# Reading a minibinder interface through its mutations

The target is a helicase-associated domain-containing protein from Prevotellaceae, possibly a single domain of it.

Target sequence: MTQDERWMTKYNEVVEFIESNHRNPSKHRIEEHDMLNWLKANRKRMNAGELKPERVELFNRLLAMCEQHKHINQWK

Starting minibinder: SEEARREAEEKFRRFKEELRERARRMGIDPERIEELIREVEEAMRRTSGEKALRAVLFAERNSGRNPENVLLALLTLLD

The predicted pose of the binder on its target:
């Protein structure tokens, strides 16, 4: 599996989690920490200018999805 | 190889129709989808037939529901 395939696999896992569960991964659920750690790592890389341009577009789309679901959690 | 390229092109031809249908169901701008498709086809022509086939197979198996994300994933894999 190439580095790009590995990154895309994890990206798709996080997207599918949010779409299927209609919420963001939770820090209170240990099985979801891997997704949270991946999100944190990529946010740091993006902010440092270290994320490939194609990944930046995909990651920003994922961050927008996460933002959308923060308000859902607030209603509950 | 020539066979890998032919297979990649055939698979993507069928996959394009599925992506267009998803875009319609999701209300995604059809002009955006067609532009991304054109970019993927250009990228496939610039790469080897084996790499193109690997990328299309990956996208069919491991991409999410949103056709924009799928097409952007293909561009990443074909780079």
């Amino acid at each position: 599996m190439t580095q790009d395939e590995r990154w895309m696999t994890k990206y798709n896992e996080v997207v599918e989690f949010i779409e299927s569960n209609h919420r963001n991964p939770s820090k209170h659920r240990i099985e979801e920490h891997d997704m949270l750690n991946w999100l944190k790592a990529n946010r740091k890389r993006m902010n440092a200018g270290e994320l490939k341009p194609e990944r930046v577009e995909l990651f920003n789309r994922l961050l927008a999805m996460c933002e959308q679901h923060k308000h859902i959690n607030q209603w509950k | 190889s020539e066979e890998a390229r032919r297979e990649a092109e055939e698979k993507f031809r069928r996959f394009k129709e599925e992506l267009r249908e998803r875009a319609r169901r999701m209300g995604i701008d059809p002009e955006r989808i067609e532009e991304l498709i054109r970019e993927v086809e250009e990228a496939m022509r610039r790469t080897s037939g084996e790499k193109a086939l690997r990328a299309v197979l990956f996208a069919e198996r491991n991409s999410g529901r949103n056709p924009e994300n799928v097409l952007l994933a293909l561009l990443t894999l074909l780079d």

All structures here are computed, and every effect on binding is inferred from those models rather than measured.

## E39R

Problem: What happens when E39R reverses a charge on the binder's second helix?

Solution: Predicted affinity is higher than for the starting design. Glu39 has no steady partner, whereas Arg39 forms a salt bridge with the target's Glu57. A long, positive side chain seems to suit this acidic spot. The candidate becomes the reference, the design that subsequent mutations build on and are compared with.

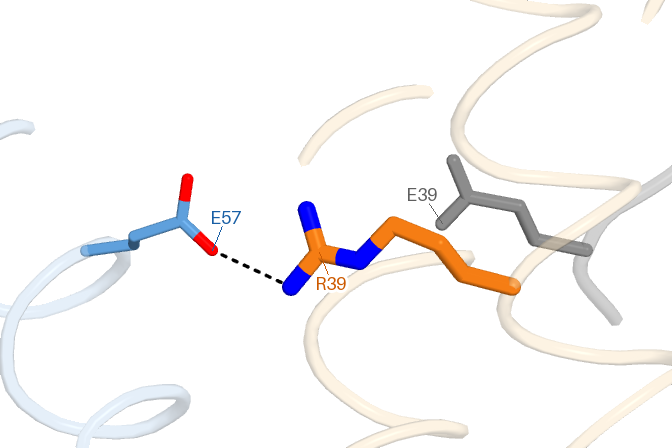
E39R beside the target's Glu57, with the old side chain in gray, the new one in orange and the target residue in blue. Each close-up shows one of several predicted models, with close polar atoms joined by dashes; the text counts only contacts that most of the models share.

## R32K/R65Q/L75M

Problem: How does the binder fare with R32K/R65Q/L75M, in its second helix, a loop and its fourth helix?

Solution: The modelled interface deteriorates sharply. Lys32 does not keep the arginine's salt bridge to the target's Glu57, and neutral Gln65 gives up those to Glu16 and Glu19. Met75, like the leucine, only grazes the target's Glu54. Lost charge pairing is a plausible cause, though no single mutation can be blamed.

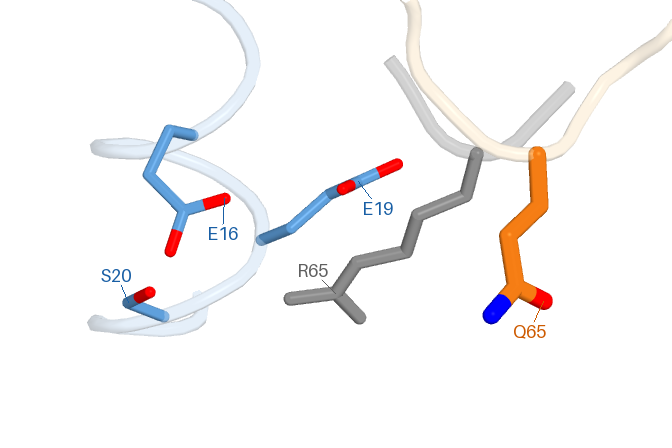
R65Q with the target's Glu16, Glu19 and Ser20.

## N69M

Problem: What does N69M do by putting a nonpolar side chain in the fourth helix?

Solution: It is predicted to impair binding severely. Asn69 rests against the target's Leu58 and hydrogen-bonds to Arg61. Methionine lies against Tyr11, Val15 and Arg61 instead, and the binder's Arg65 stops packing against Glu19. The new nonpolar contact apparently cannot replace a well-placed hydrogen bond.

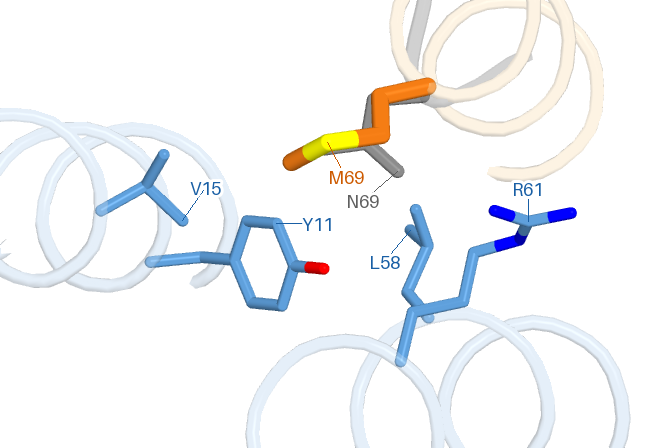
N69M among the target's Tyr11, Val15, Leu58 and Arg61.

## F58H

Problem: How does F58H, an exchange of rings on the third helix, compare?

Solution: The candidate is far inferior by the score. Phe58 covers the target's Glu5 and Met8. Histidine stays against Glu5 and gains a hydrogen bond to Thr9, but leaves Met8. The smaller, more polar ring is probably a poorer cover for a hydrophobic methionine.

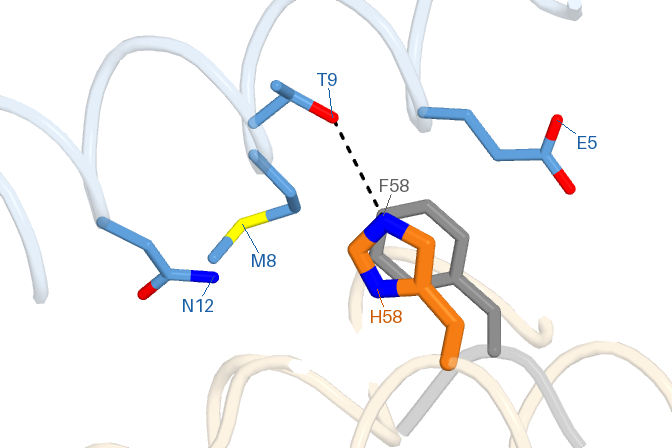
F58H with the target's Glu5, Met8, Thr9 and Asn12.

## R39Q

Problem: What follows when R39Q makes binder position 39 neutral?

Solution: Predicted affinity is lower. The salt bridge to the target's Glu57 disappears, and glutamine finds no lasting contact. This suggests that Arg39 contributes through its own charge pairing, beyond simply removing the original glutamate.

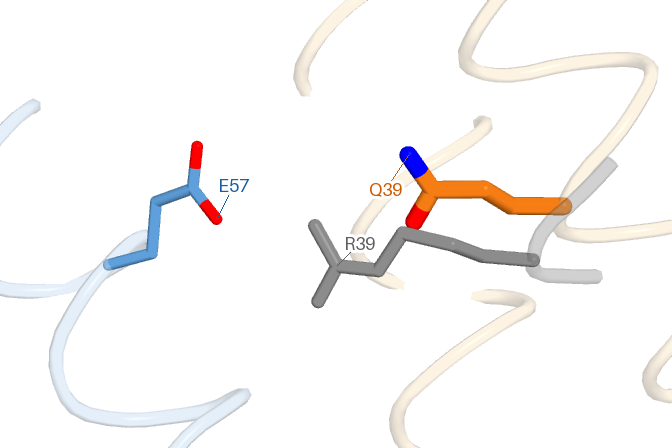
R39Q near the target's Glu57.

## R54K

Problem: What is the effect of R54K, which keeps a positive charge on the third helix?

Solution: The mutation is computed to be strongly unfavorable. Both Arg54 and Lys54 form a salt bridge with the target's Glu5, so the contacts do not explain the loss. Arginine's flat guanidinium group offers more hydrogen-bonding options than lysine's amine, which may matter here.

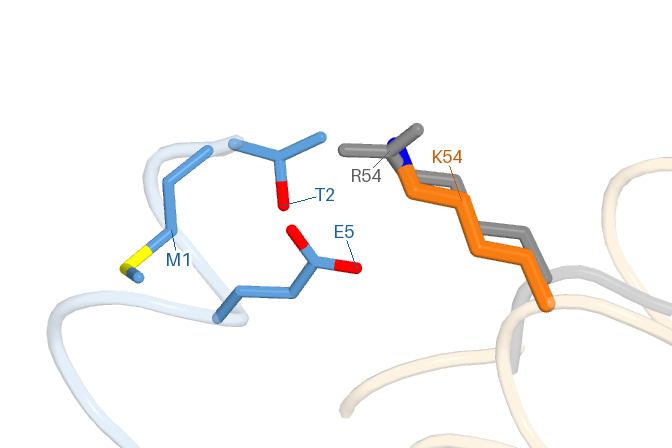
R54K with the target's Met1, Thr2 and Glu5.

## A73G

Problem: What comes of removing a methyl group from the fourth helix with A73G?

Solution: The modelled interface improves, and this candidate becomes the reference. Ala73 sits against the target's Met8, while Gly73 only brushes Met8 and Leu58. Glycine usually costs helix stability, and the contacts offer no clear reason for the gain. Perhaps the extra room lets neighboring side chains settle better.

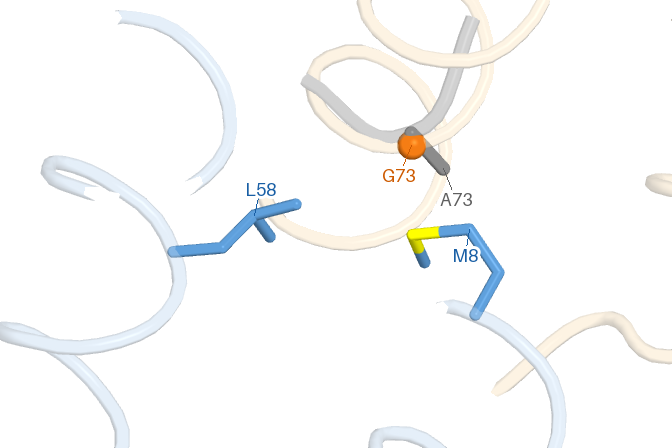
A73G beside the target's Met8 and Leu58.

## L72V

Problem: How does the fourth helix respond to the shorter side chain of L72V?

Solution: Predicted affinity is much lower. Leu72 nestles against the target's Glu57 and Leu58. Valine touches these and the target's Glu54 as well, so no lost partner accounts for the result. Its shorter reach, or a branched shape less suited to helices, may be responsible.

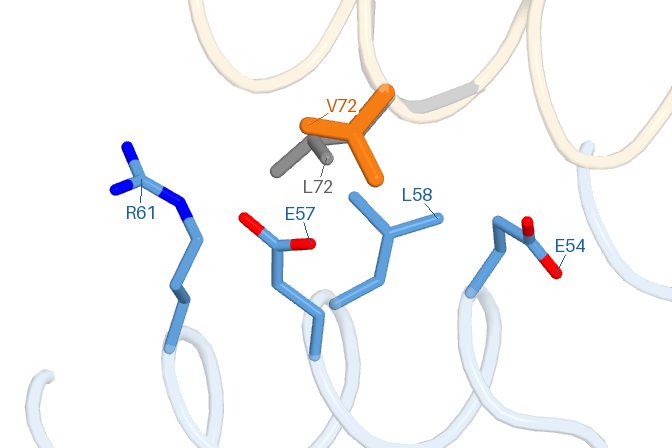
L72V with the target's Glu54, Glu57, Leu58 and Arg61.

## F15L/T76S/D79N

Problem: What does F15L/T76S/D79N do, with one mutation in the first helix and two near the binder's C-terminus?

Solution: The combination is predicted to improve binding and becomes the reference. Neither Phe15 nor Leu15 holds a steady target contact. Thr76 lies against the target's Asp4 and Met8, whereas Ser76 makes a backbone hydrogen bond with Lys52. Asp79 pairs with Lys52 but sits near the target's like-charged Glu54; Asn79 gives up the pairing and instead touches and hydrogen-bonds to Glu54.

Elsewhere, the binder's Arg65 leaves Glu19 to lean on the target's Asn12 and hydrogen-bond to its backbone, while the binder's Asn62 loses its bond to Asn12. Relief of charge repulsion may help, but these mutations are not tested separately.

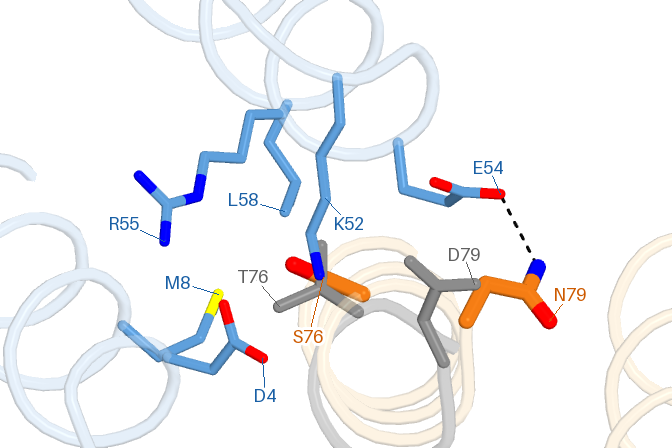
T76S/D79N with the target's Asp4, Met8, Lys52, Glu54, Arg55 and Leu58.

## F58Y/G73F/L77S

Problem: Where does F58Y/G73F/L77S, spread over the third and fourth helices, leave the design?

Solution: It is inferior to the reference by the score. Tyr58 keeps the phenylalanine's contacts and adds hydrogen bonds to the target's Thr9 and the Glu5 backbone. Phe73 presses on Met8, but Ser77 only skims Asp4, where leucine lies against Asp4 and Glu5.

The binder's Arg54 also gains contact with Thr2, and Ser76 with the target's Asp4 and Glu54, while Arg65 loses its bond to the Asn12 backbone. Crowding at position 73 or lost packing at 77 could outweigh the additions.

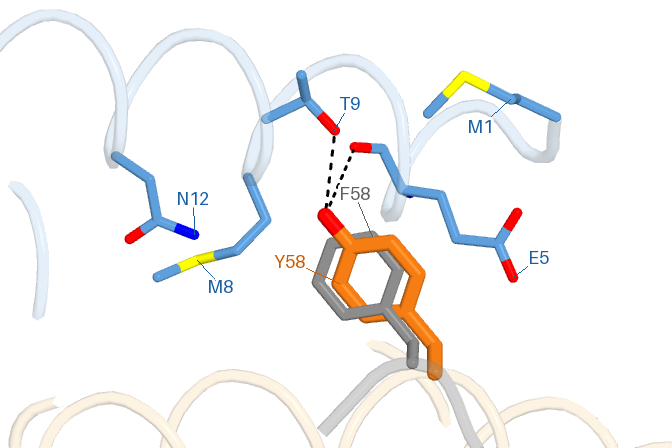
F58Y with the target's Met1, Glu5, Met8, Thr9 and Asn12.

## L72F

Problem: What changes when L72F places an aromatic ring on the fourth helix?

Solution: The modelled interface deteriorates markedly. Phe72 retains the leucine's partners, the target's Glu57 and Leu58, and the binder's Leu77 gains contact with Met8. However, Arg39 loses its salt bridge to Glu57. The rigid ring may disturb the arrangement around that glutamate.

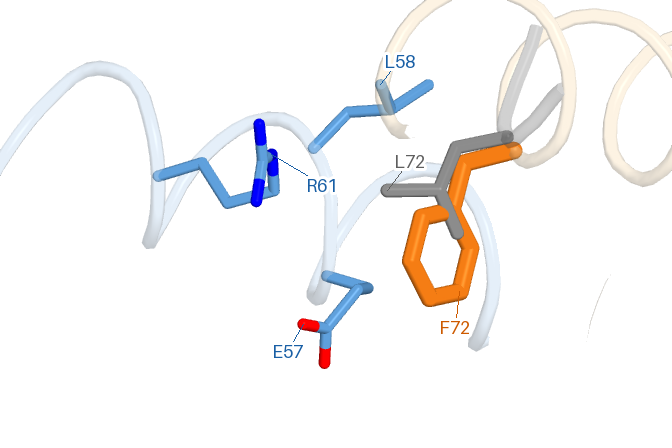
L72F with the target's Glu57, Leu58 and Arg61.

## E68A/G73W/N79Y

Problem: How does E68A/G73W/N79Y, in the fourth helix and tail, affect the complex?

Solution: Predicted affinity is far lower. Ala68 cannot make the glutamate's salt bridge to the target's Arg61 and hardly reaches it. Tyr79 stays against the target's Glu54 without the asparagine's hydrogen bond. Trp73 spreads across Met8, Tyr11, Asn12 and Leu58, while the binder's Arg65 lets go of Asn12 and Glu16. Added bulk seems a poor trade for these polar contacts, although the individual effects are unresolved.

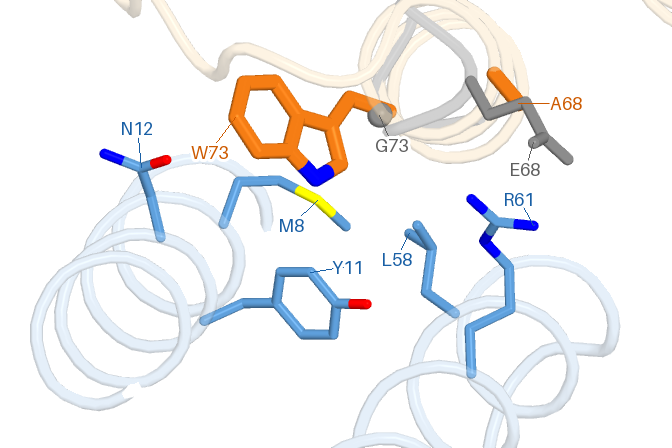
E68A/G73W with the target's Met8, Tyr11, Asn12, Leu58 and Arg61.

## L72M

Problem: How does the flexible, unbranched side chain of L72M perform?

Solution: This mutation is computed to be unfavorable. Met72 keeps the target's Glu57 and Leu58 and also reaches Arg61. The binder's Arg54 gains packing with Glu5, and Leu77 with Met8, but Arg32 loses its salt bridge to Glu57. With valine and phenylalanine also predicted to do worse, leucine's particular shape appears to matter.

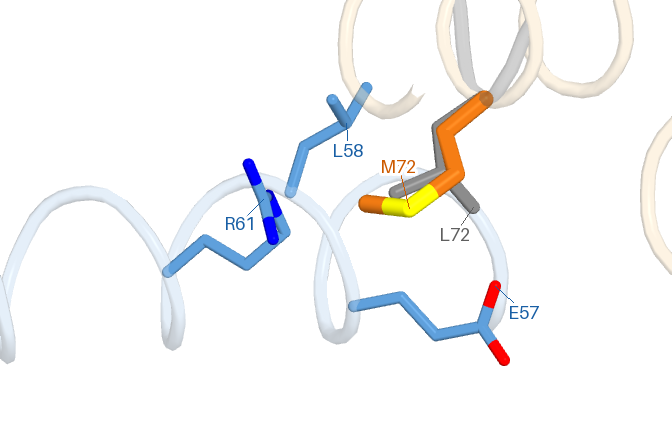
L72M with the target's Glu57, Leu58 and Arg61.

## R32H

Problem: What does R32H do on the second helix?

Solution: Predicted affinity is essentially unchanged, and the reference stays. His32 has no steady contact in place of the arginine's salt bridge to the target's Glu57. Arg39 may be enough to satisfy that glutamate. Losing the Arg32 bridge is therefore unlikely, by itself, to explain the results of R32K/R65Q/L75M or L72M.

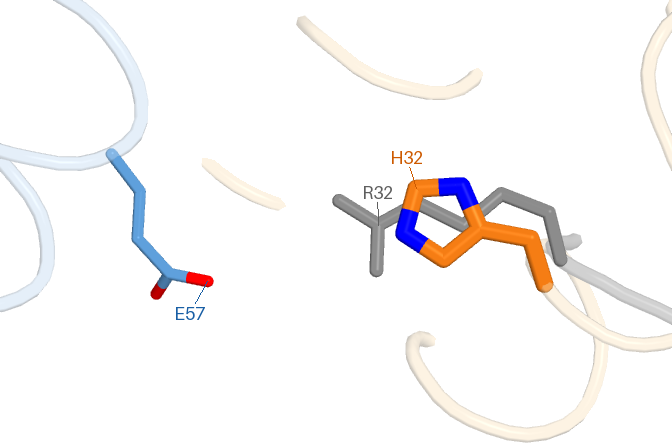
R32H near the target's Glu57.

## N66M/L75H/L77E

Problem: What results from N66M/L75H/L77E, in the fourth helix and the loop before it?

Solution: The candidate is far inferior by the score, and the model cannot place it on the target with confidence, so its contacts are unknown. In the reference, Asn66 hydrogen-bonds to the target's Arg61, Leu75 rests on Glu54, and Leu77 lies against Asp4 and Glu5. Methionine lacks the asparagine's polar group, and Glu77 would bring negative charge to an acidic patch. Either could contribute.

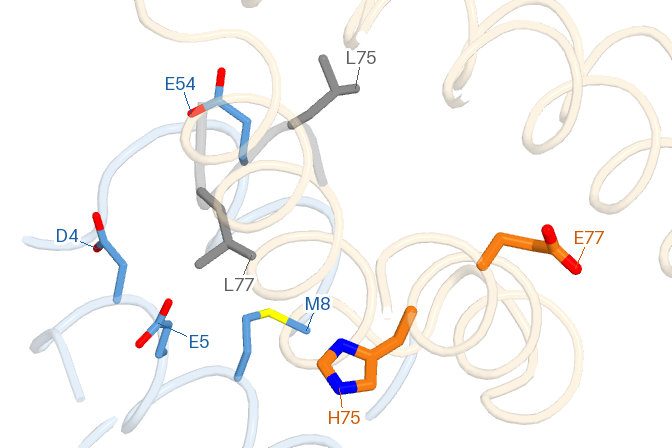
L75H/L77E laid onto the reference's pose, with the target's Asp4, Glu5, Met8 and Glu54.

## N69Y/L72M/L75Y

Problem: What is the effect of N69Y/L72M/L75Y, all along the fourth helix?

Solution: Together they are predicted to impair binding greatly. Tyr69 reaches the target's Tyr11, Val15, Arg61 and Met65, but loses the asparagine's Leu58 contact and hydrogen bond to Arg61. Met72 again extends to Arg61, Tyr75 stays against the target's Glu54, and Leu77 picks up Met8.

Hydrogen bonds from the binder's Asn66 to Arg61, Ser76 to Lys52 and Asn79 to Glu54 also vanish. As with N69M, broader packing seems unable to make up for lost polar pairing.

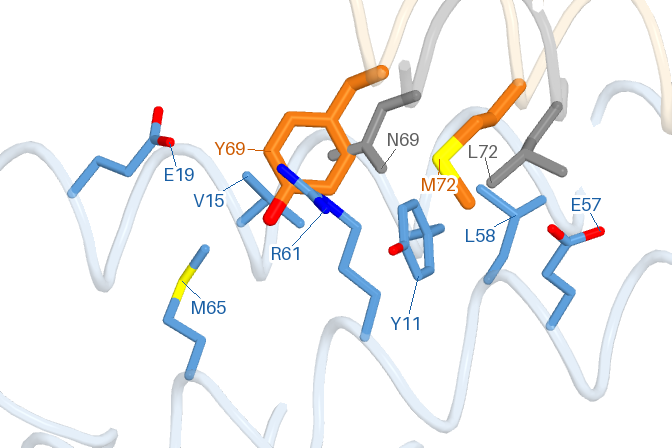
N69Y/L72M with the target's Tyr11, Val15, Glu19, Glu57, Leu58, Arg61 and Met65.

## R39M/L72Y/G73Y

Problem: How does the design fare with R39M/L72Y/G73Y, in the second and fourth helices?

Solution: The modelled interface deteriorates severely. Met39 has no steady partner, and the target's Glu57 loses its salt bridges to both Arg39 and Arg32. Tyr72 keeps the leucine's partners. Tyr73 lies against the target's Met8, Tyr11 and Leu58 and hydrogen-bonds to Asn12; the binder's Asn62 regains its bond to Asn12 as Arg65 withdraws from it. An unpaired Glu57 and crowding by the rings are both plausible causes.

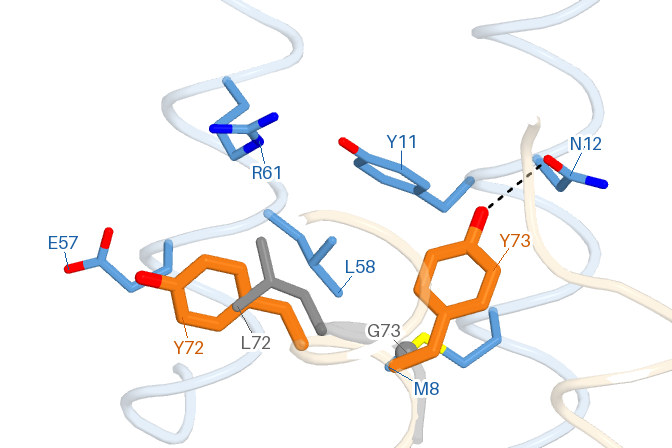
L72Y/G73Y with the target's Met8, Tyr11, Asn12, Glu57, Leu58 and Arg61.

## The resulting design

The best design carries F15L/E39R/A73G/T76S/D79N. Its predicted affinity is far higher than that of the starting minibinder, and its interface is modelled with confidence.

Final sequence: SEEARREAEEKFRRLKEELRERARRMGIDPERIEELIRRVEEAMRRTSGEKALRAVLFAERNSGRNPENVLLGLLSLLN

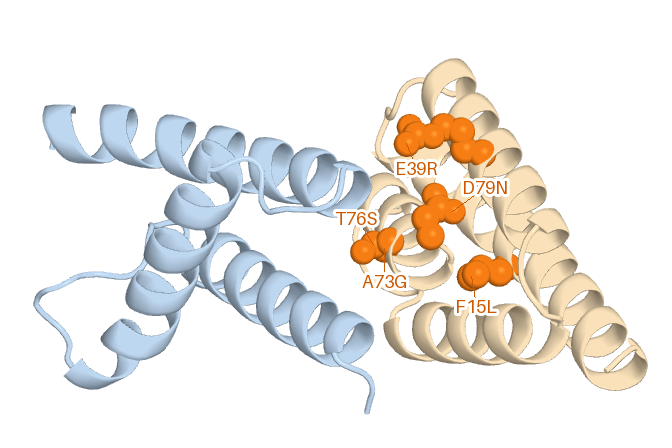
The whole final complex, with the target in pale blue, the binder in pale orange and the side chains that differ from the start as orange spheres.

## What this target asks of a binder

The predictions favor arginines facing the target's glutamates: Arg39 at Glu57, Arg54 at Glu5 and, on less direct evidence, Arg65 at Glu16. Arg32 appears dispensable when Arg39 is present. The target's Arg61 is met by the binder's Asn66, Glu68 and Asn69, of which only Asn69 is tested alone.

For packing, the models prefer the binder's Phe58 over the target's Met8, Leu72 against the target's Leu58, and glycine at position 73. Leu75 and Leu77 lie along the acidic surface, while Ser76 and neutral Asn79 bond to the target's Lys52 and Glu54, though these positions change only in combinations.

The predictions argue against lysine at binder position 54, histidine at 58, methionine at 69, and valine, phenylalanine or methionine at 72. Aromatic rings at 73 and acids at 77 or 79 are more tentative things to avoid. Overall, they favor close fit and matched polar partners over added bulk.